Mutating an antibody Fv against a molybdopterin synthase sulfur carrier subunit

The surface covered by this antibody Fv consisted of a helical stretch and neighbouring loops on the molybdopterin synthase sulfur carrier subunit from Gammaproteobacteria. It offered a mixture of acidic, small polar and hydrophobic side chains.

Target sequence: MTIKLCFFARFREKLAINEESYTLESTTCTVEQLLMQLAARGEVWSSLFDGSQNVLVAINQNMATLTSSVSDGDEVAFFPPVTGG

Starting Fv: VH: DVQLQESGPSLVKPSQTLSLTCSVTGDSIANHIWSWIRKFPGNRLEYMGYVSLDGSTLYNPSLKSRISITRDTSKNQYYLDLNSVTTEDTATYYCANMRRHYWGQGTLVTVSA VL: DIVLTQSPATLSVTPGNSVSLSCRASQSISKMLHWYQQKSHESPRLLIKYASTLQSGIPSRFRGRGRGTRFRLSINSVETEDFGMYFCQQFFEELYTFGGGTKLEIK

A model of the two together, with the target as the first chain:
Amino acid sequence: MTIKLCFFARFREKLAINEESYTLESTTCTVEQLLMQLAARGEVWSSLFDGSQNVLVAINQNMATLTSSVSDGDEVAFFPPVTGG
Amino acid sequence: DVQLQESGPSLVKPSQTLSLTCSVTGDSIANHIWSWIRKFPGNRLEYMGYVSLDGSTLYNPSLKSRISITRDTSKNQYYLDLNSVTTEDTATYYCANMRRHYWGQGTLVTVSA
Amino acid sequence: DIVLTQSPATLSVTPGNSVSLSCRASQSISKMLHWYQQKSHESPRLLIKYASTLQSGIPSRFRGRGRGTRFRLSINSVETEDFGMYFCQQFFEELYTFGGGTKLEIK
């Protein structure tokens, strides 16, 4: 499964990338599983995606939840909440 | 700091429903997936299932629709109900956040007549 | 279900010696595997995430490696605090599964 990761706002700034082609070996993947994989890259990735900070995720421009499924060819966007909490 | 604490009866009779509460402090349950895991005598771990922030659930098929995981965001708690228990359901039950790797201390539930 | 088979079931070791624990998956799970330690009367503690990434606060004597179906946890120069149960856990699928565990005990 190959997806496109898109990073916005402080995620783009801290990671110094705006997008990445990402390949998963799994046949199924939820948003939470994807976040855990990104966090395992360590360093800044861990601090952004290990669940210590709120992350909003959209799949193909539709807001997603942690249990939403990611499919081959999806565009997955990551951005911070506009308000605290 | 985030803390999870299981509560409920330590003894349940066969055929009854085992009901446990996980109380979460230090974070809101509305933003995460929350899980139940149990450890049998003999140290075998079984993932039982989860409830998500939108109320959706996933359950281990081995529990054959006996399981229900629910939540109450106003109380910052989530719950396990396991119906029609037998002595084989005797285990230490843990609530957990698998992504953040927070686990409760565990509570031993014995199923005995 | 993805079955994780751990071996050996019990491993007796003298402190100071090194050991290696195995976890085998029934299908490829890429690197989607965590290692946990559980001591008596404690909750599971994450040691290694994503097969090889050491969790913050875990001593460097712990090392994970592997991909696909075969994974190993190594402990160099075992210390007395290392005795207890070790579990692998996959998250390749939403239905997480655990290995049967390896008990590390003093020889």
């Amino acid at each position: 499964m190959t997806i496109k990761l898109c990073f916005f706002a402080r995620f783009r700034e801290k990671l110094a990338i705006n997008e990445e082609s990402y390949t998963l070996e799994s046949t199924t993947c939820t948003v939470e599983q994807l976040l855990m994989q990104l966090a395992a890259r360590g360093e800044v990735w861990s601090s952004l995606f290990d669940g210590s900070q709120n992350v909003l995720v959209a799949i193909n421009q539709n807001m997603a939840t942690l249990t939403s499924s990611v499919s081959d060819g999806d565009e997955v966007a990551f951005f911070p909440p506009v308000t605290g909490g | 700091d985030v803390q999870l604490q299981e509560s409920g009866p330590s003894l349940v009779k066969p055929s009854q429903t085992l009901s446990l509460t996980c109380s979460v402090t230090g974070d809101s349950i509305a933003n995460h997936i929350w899980s139940w895991i149990r450890k049998f005598p003999g140290n075998r771990l079984e993932y039982m299932g989860y409830v998500s922030l939108d109320g959706s659930t996933l359950y281990n098929p081995s529990l054959k629709s006996r399981i229900s995981i629910t939540r109450d965001t106003s109380k910052n708690q989530y719950y396990l109900d396991l119906n029609s228990v037998t002595t084989e359901d005797t285990a230490t039950y843990y609530c957990a956040n698998m992504r953040r790797h927070y686990w409760g201390q565990g509570t031993l539930v014995t199923v005995s007549a | 279900d993805i079955v994780l088979t751990q071996s050996p079931a019990t491993l007796s070791v003298t402190p100071g010696n090194s050991v290696s624990l195995s976890c085998r998956a029934s299908q490829s799970i890429s690197k989607m595997l965590h290692w946990y330690q559980q001591k008596s009367h404690e909750s599971p503690r994450l040691l290694i995430k994503y097969a090889s990434t050491l969790q913050s606060g875990i001593p460097s004597r712990f090392r994970g490696r592997g991909r696909g179906t075969r994974f190993r946890l190594s402990i160099n120069s075992v210390e007395t605090e290392d005795f207890g149960m070790y579990f692998c856990q996959q998250f390749f699928e939403e239905l997480y599964t655990f290995g049967g565990g390896t008990k590390l005990e003093i020889k």

All structures and binding outcomes here were predicted by computation, and none was measured. Residues are numbered sequentially along each chain, without an antibody numbering scheme.

In the starting model, VH covered target Glu32 and the loops around Gly51 and Thr67, while VL lay along the target helix from Gln33 to Ala40 and reached Glu25. Both chains touched target Met36. Each step was made on the current lead and compared with it, beginning with the starting Fv.

Step 1 put histidine in place of VH Arg100, and the modelled interface deteriorated sharply. The arginine had rested against target Gly51 and Ser52 and hydrogen bonded to the Gly51 backbone. The variant could not be placed reliably, so its contacts were unknown, but a shorter, mostly neutral histidine may have been unable to engage that loop.

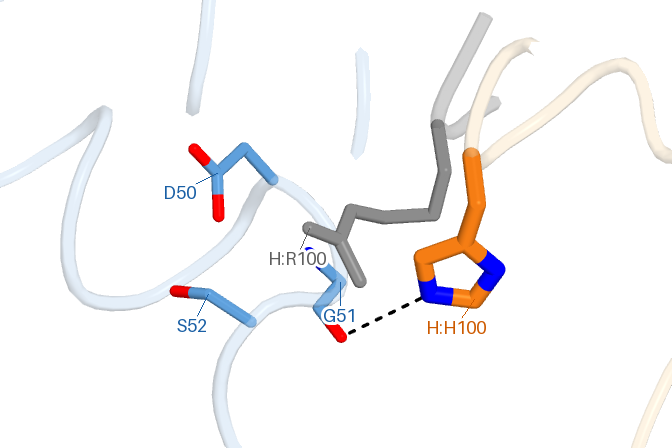
Histidine (orange, the new side chain) in place of VH Arg100 (gray, the old one), with target Asp50, Gly51 and Ser52 in blue. Dashes in these pictures mark polar contacts in a single prediction; the description keeps to bonds found in a majority of the models.

Step 2 tried lysine in place of VH Arg100 and gave a large predicted loss, again without a dependable pose. Lysine kept the positive charge, so charge alone was apparently insufficient. Both replacements suggested that the target's Gly51 loop suited arginine's reach and its flat, hydrogen-bonding guanidinium group.

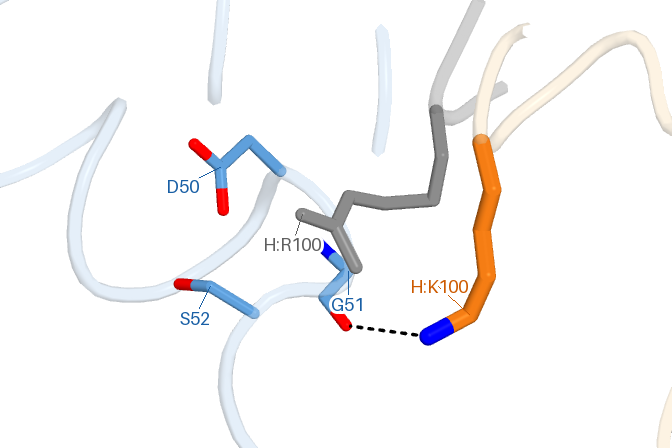
Lysine in place of VH Arg100, beside target Asp50, Gly51 and Ser52.

Step 3 combined glycine in place of VL Ser30 with lysine in place of VL Phe92. Predicted binding was greatly reduced. The serine had only grazed target Glu25, whereas the phenylalanine had lain against target Ser26 and made a backbone hydrogen bond to target Gln33. Losing the ring or loosening the loop could have been responsible, but the mutations were not separated and the new pose was uncertain.

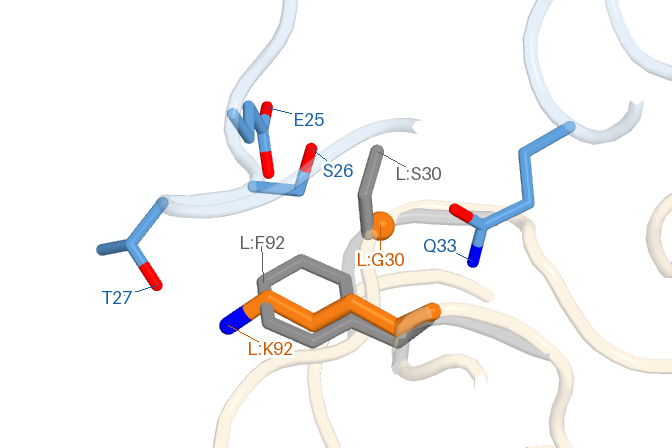
Glycine in place of VL Ser30 and lysine in place of VL Phe92, overlaid on the earlier pose near target Glu25, Ser26 and Gln33.

In step 4, with arginine in place of VH Ser52 and tyrosine in place of VL Phe91, the Fv was predicted to bind far worse. The serine had touched target Thr67, and the phenylalanine target Met36. No trustworthy arrangement emerged. The arginine might have crowded the threonine, or the new hydroxyl might have been poorly accommodated near the methionine.

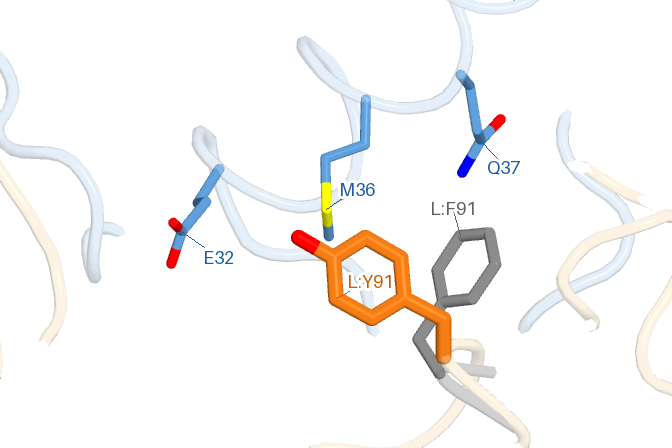
Tyrosine in place of VL Phe91, overlaid on the earlier pose with target Glu32, Met36 and Gln37.

Step 5 introduced phenylalanine in place of VH Ser52 alone, for a large predicted loss. The model no longer settled on a binding mode. Space beside target Thr67 was probably too tight for a bulky residue, which would also fit the result with arginine.

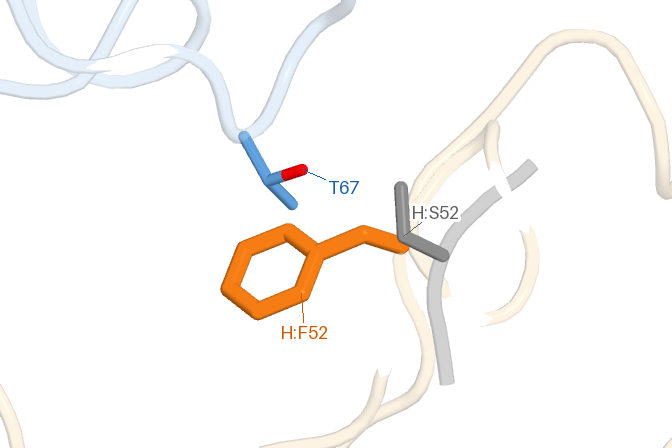
Phenylalanine in place of VH Ser52, superimposed on the earlier pose beside target Thr67.

Step 6 paired tyrosine in place of VH Ile33 with serine in place of VL Phe92, and the modelled interface deteriorated severely. The isoleucine had nestled against target Glu32, Leu66 and Thr67, where a larger ring may not have fitted. The serine also removed the aromatic surface that had met target Ser26. With no reliable pose and two changes at once, neither could be singled out.

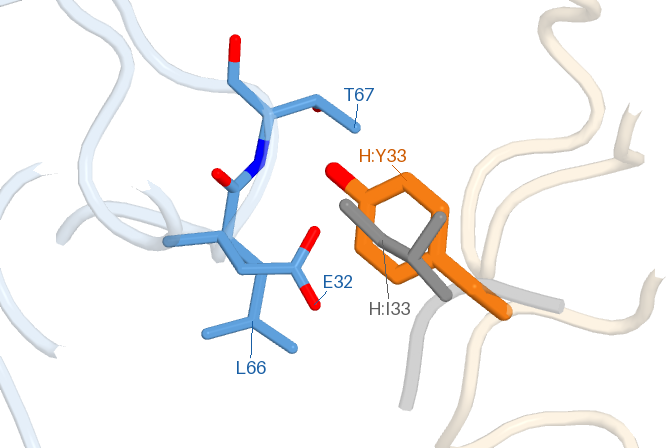
Tyrosine in place of VH Ile33, with target Glu32, Leu66 and Thr67.

Aspartate in place of VH Tyr50, in step 7, greatly reduced predicted binding. The tyrosine had leaned on target Thr67. Although the variant's placement was unresolved, a short carboxylate would plausibly have lost that packing and been costly to shield from water.

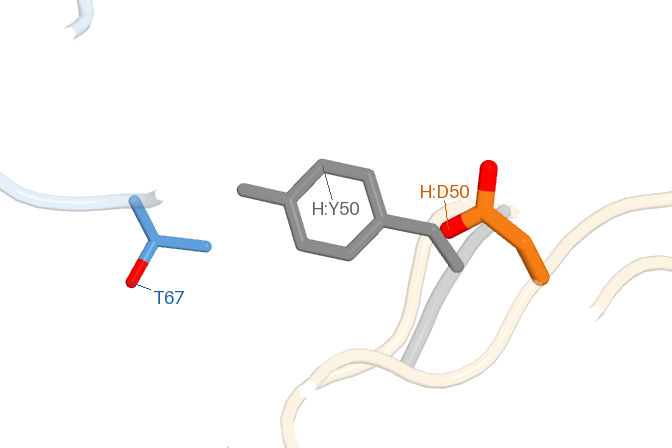
Aspartate in place of VH Tyr50, near target Thr67.

Step 8 placed tyrosine in place of VL Phe92, and the variant was predicted to bind worse. Only a hydroxyl had been added to the ring that met target Ser26, yet the pose became uncertain. The site may have preferred a wholly nonpolar ring. The starting Fv remained the current lead.

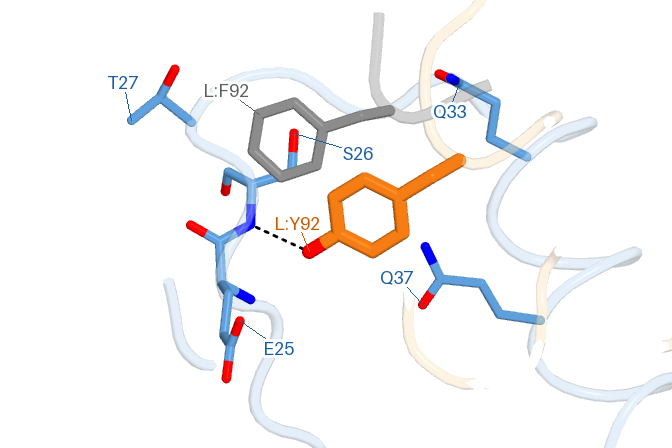
Tyrosine in place of VL Phe92, with target Ser26, Gln33 and their neighbours.

Step 9 put tyrosine in place of VH Asn31 and produced a large predicted gain. The asparagine had made only glancing contact with target Leu66, while the tyrosine packed against target Asn54. Elsewhere, VH His32 met target Gly51 and VH Arg99 formed a salt bridge with target Glu32, although VH Leu53 lost touch with target Thr65. The benefit may therefore have come partly from a resettling of the VH loops. This variant became the current lead.

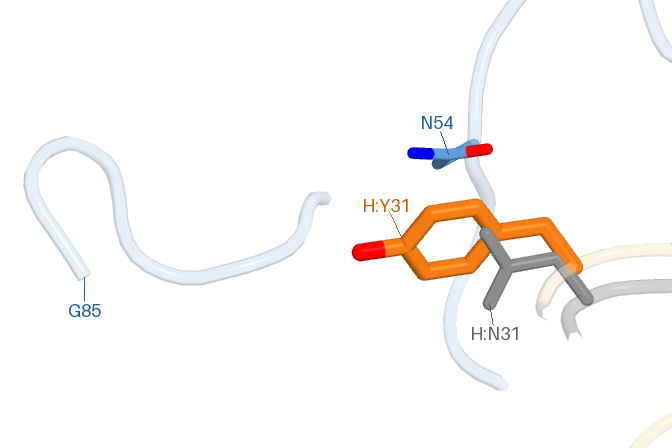
Tyrosine in place of VH Asn31, with target Asn54 and Gly85.

With aspartate in place of VH Leu53 in step 10, the modelled interface improved. The leucine had simply rested on target Leu66. The aspartate contacted both target Thr65 and Leu66 and hydrogen bonded to the Leu66 backbone, while neighbouring VH Asp54 gained packing and a hydrogen bond with target Thr65. This loop's backbone and hydroxyl groups seemed to reward polar partners more than hydrophobic contact alone. The mutation was carried forward.

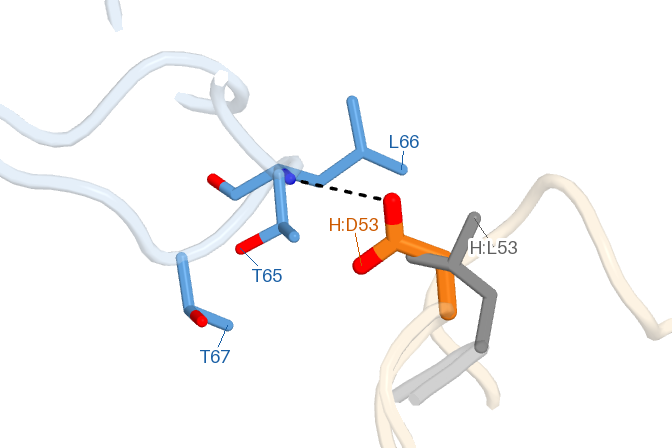
Aspartate in place of VH Leu53, beside target Thr65, Leu66 and Thr67.

Step 11 brought histidine in place of VH Tyr31 together with threonine in place of VL Phe91, and predicted binding was improved. The histidine gave up target Asn54 and only brushed Leu66. The threonine still touched target Met36 but lacked the backbone hydrogen bond to target Gln33 that the phenylalanine had made in the current lead.

Around them, VL Met32 and VL Tyr50 gained contact with target Met36, and VH Asp54 added a hydrogen bond to target Thr67. VL Ser30, Lys49 and Tyr50 lost contact with target Glu25, Ala40 and Gln37, respectively. A smaller side chain may have let VL close around the methionine, but neither mutation could be credited alone. Both entered the current lead.

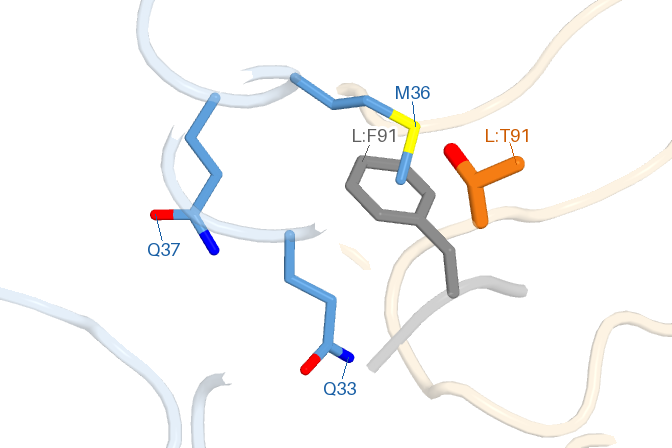
Threonine in place of VL Phe91, with target Gln33, Met36 and Gln37.

Step 12 tested threonine in place of VL Glu93 and left predicted binding essentially unchanged. Both residues merely skimmed target Gln33, so the charge here probably mattered little. The mutation was not kept.

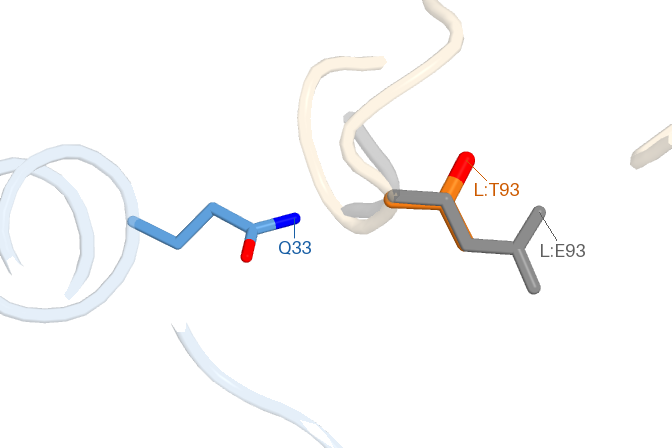
Threonine in place of VL Glu93, near target Gln33.

In step 13, proline in place of VL Tyr96 gave no clear predicted gain or loss. The tyrosine had been in marginal contact with target Glu32 and Met36. The proline made no consistent target contact, while VH Arg99 picked up one with target Asp50. The ring had apparently contributed little, and the current lead stood.

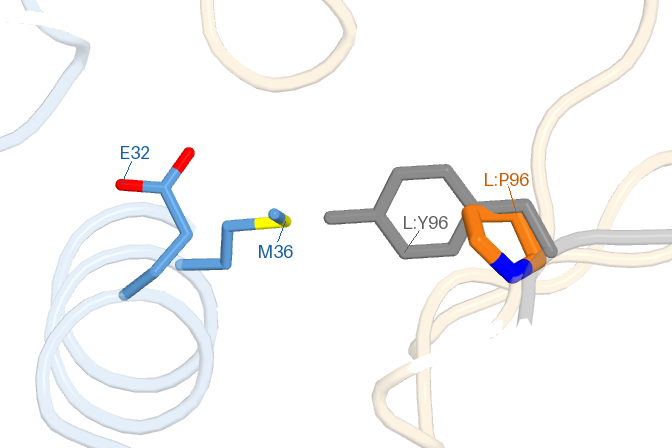
Proline in place of VL Tyr96, with target Glu32 and Met36.

Step 14 used threonine in place of VH Ser56, and the modelled interface held about level. The serine's hydrogen bond to target Thr67 gave way to packing, and VH Asp54 lost its bond to the same residue. The added packing may have offset those losses. The current lead kept its serine.

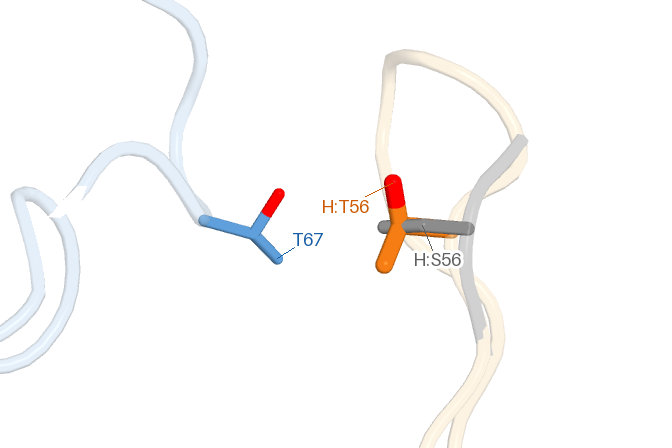
Threonine in place of VH Ser56, beside target Thr67.

Step 15 combined proline in place of VH Asp54 with lysine in place of VH Arg99, and the Fv was predicted to bind much worse. The aspartate had hydrogen bonded to target Thr65 and Thr67. The arginine had lain against target Glu32, Leu35 and Met36, forming a salt bridge with Glu32 and a hydrogen bond to the target's Phe49 backbone. No reliable pose was found. Proline lacked the carboxylate, and lysine probably could not span both polar partners, so either could have caused the loss.

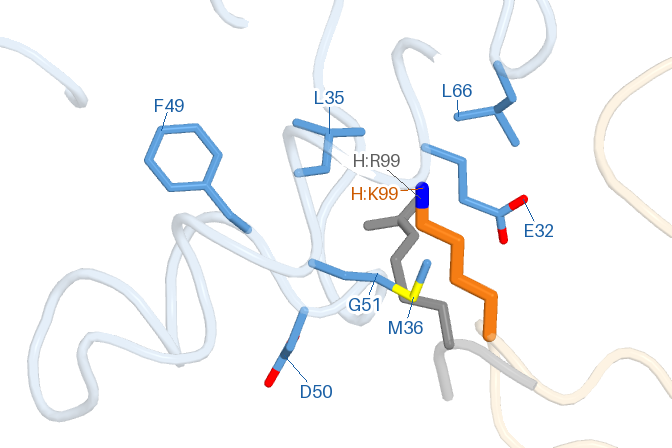
Lysine in place of VH Arg99, with target Glu32, Leu35, Met36 and Phe49.

Step 16 put asparagine in place of VH Asp53 and glutamate in place of VH Arg99, with a large predicted loss. The variant's contacts could not be established. Glutamate would have faced target Glu32 with a like charge, and asparagine might have weakened the bond to the target's Leu66 backbone. Repulsion was a plausible explanation, though it was not tested separately.

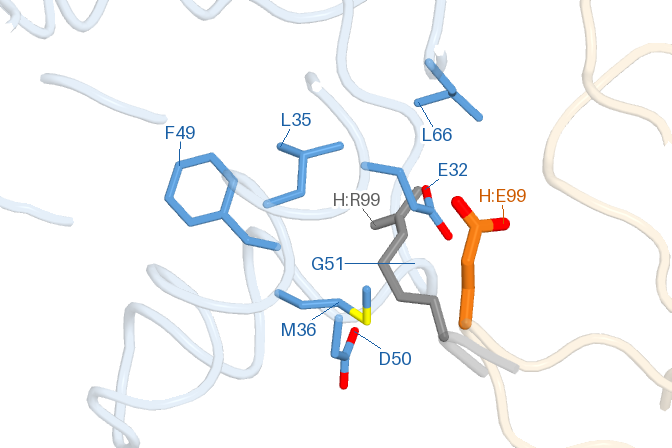
Glutamate in place of VH Arg99, overlaid on the earlier pose with target Glu32, Met36, Phe49 and Asp50.

The best design overall came from step 11. It carried histidine in place of VH Asn31, aspartate in place of VH Leu53 and threonine in place of VL Phe91. It was predicted to bind far better than the starting Fv, with a confidently modelled interface.

Final Fv: VH: DVQLQESGPSLVKPSQTLSLTCSVTGDSIAHHIWSWIRKFPGNRLEYMGYVSDDGSTLYNPSLKSRISITRDTSKNQYYLDLNSVTTEDTATYYCANMRRHYWGQGTLVTVSA VL: DIVLTQSPATLSVTPGNSVSLSCRASQSISKMLHWYQQKSHESPRLLIKYASTLQSGIPSRFRGRGRGTRFRLSINSVETEDFGMYFCQQTFEELYTFGGGTKLEIK

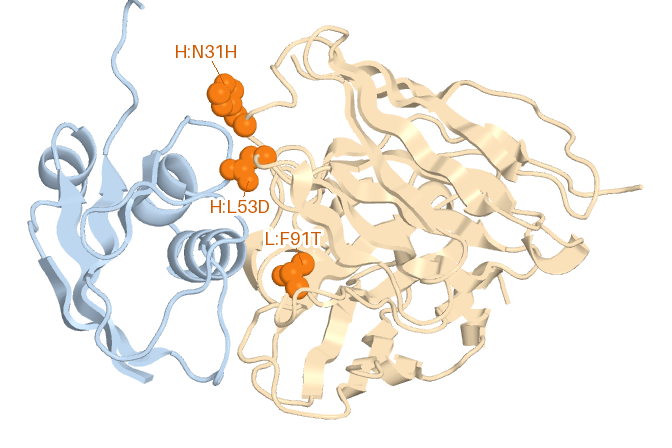
The whole final complex, with the target in pale blue, the Fv in pale orange and the side chains that differ from the start as orange spheres.

Taken together, the predictions favored arginine at VH 99, facing target Glu32 and the Phe49 backbone, and at VH 100, which in the final model formed a salt bridge with target Asp50. Along target Thr65 to Thr67, they favored short hydrogen-bonding residues at VH 53, 54 and 56, supported by packing from VH Ile33 and VH Tyr50. Target Met36 was covered by VL Met32, Tyr50 and Thr91, with VL Phe92 against target Ser26 and VL Arg67 paired with target Glu25. Tyrosine and histidine at VH 31 each appeared in an improved design, while VL 93 and 96 tolerated the changes tried.

The predictions disfavored bulk at VH 52, aspartate at VH 50, and every variant that replaced VL Phe92 or either of the two VH arginines, although VH Arg99 was only changed alongside another mutation.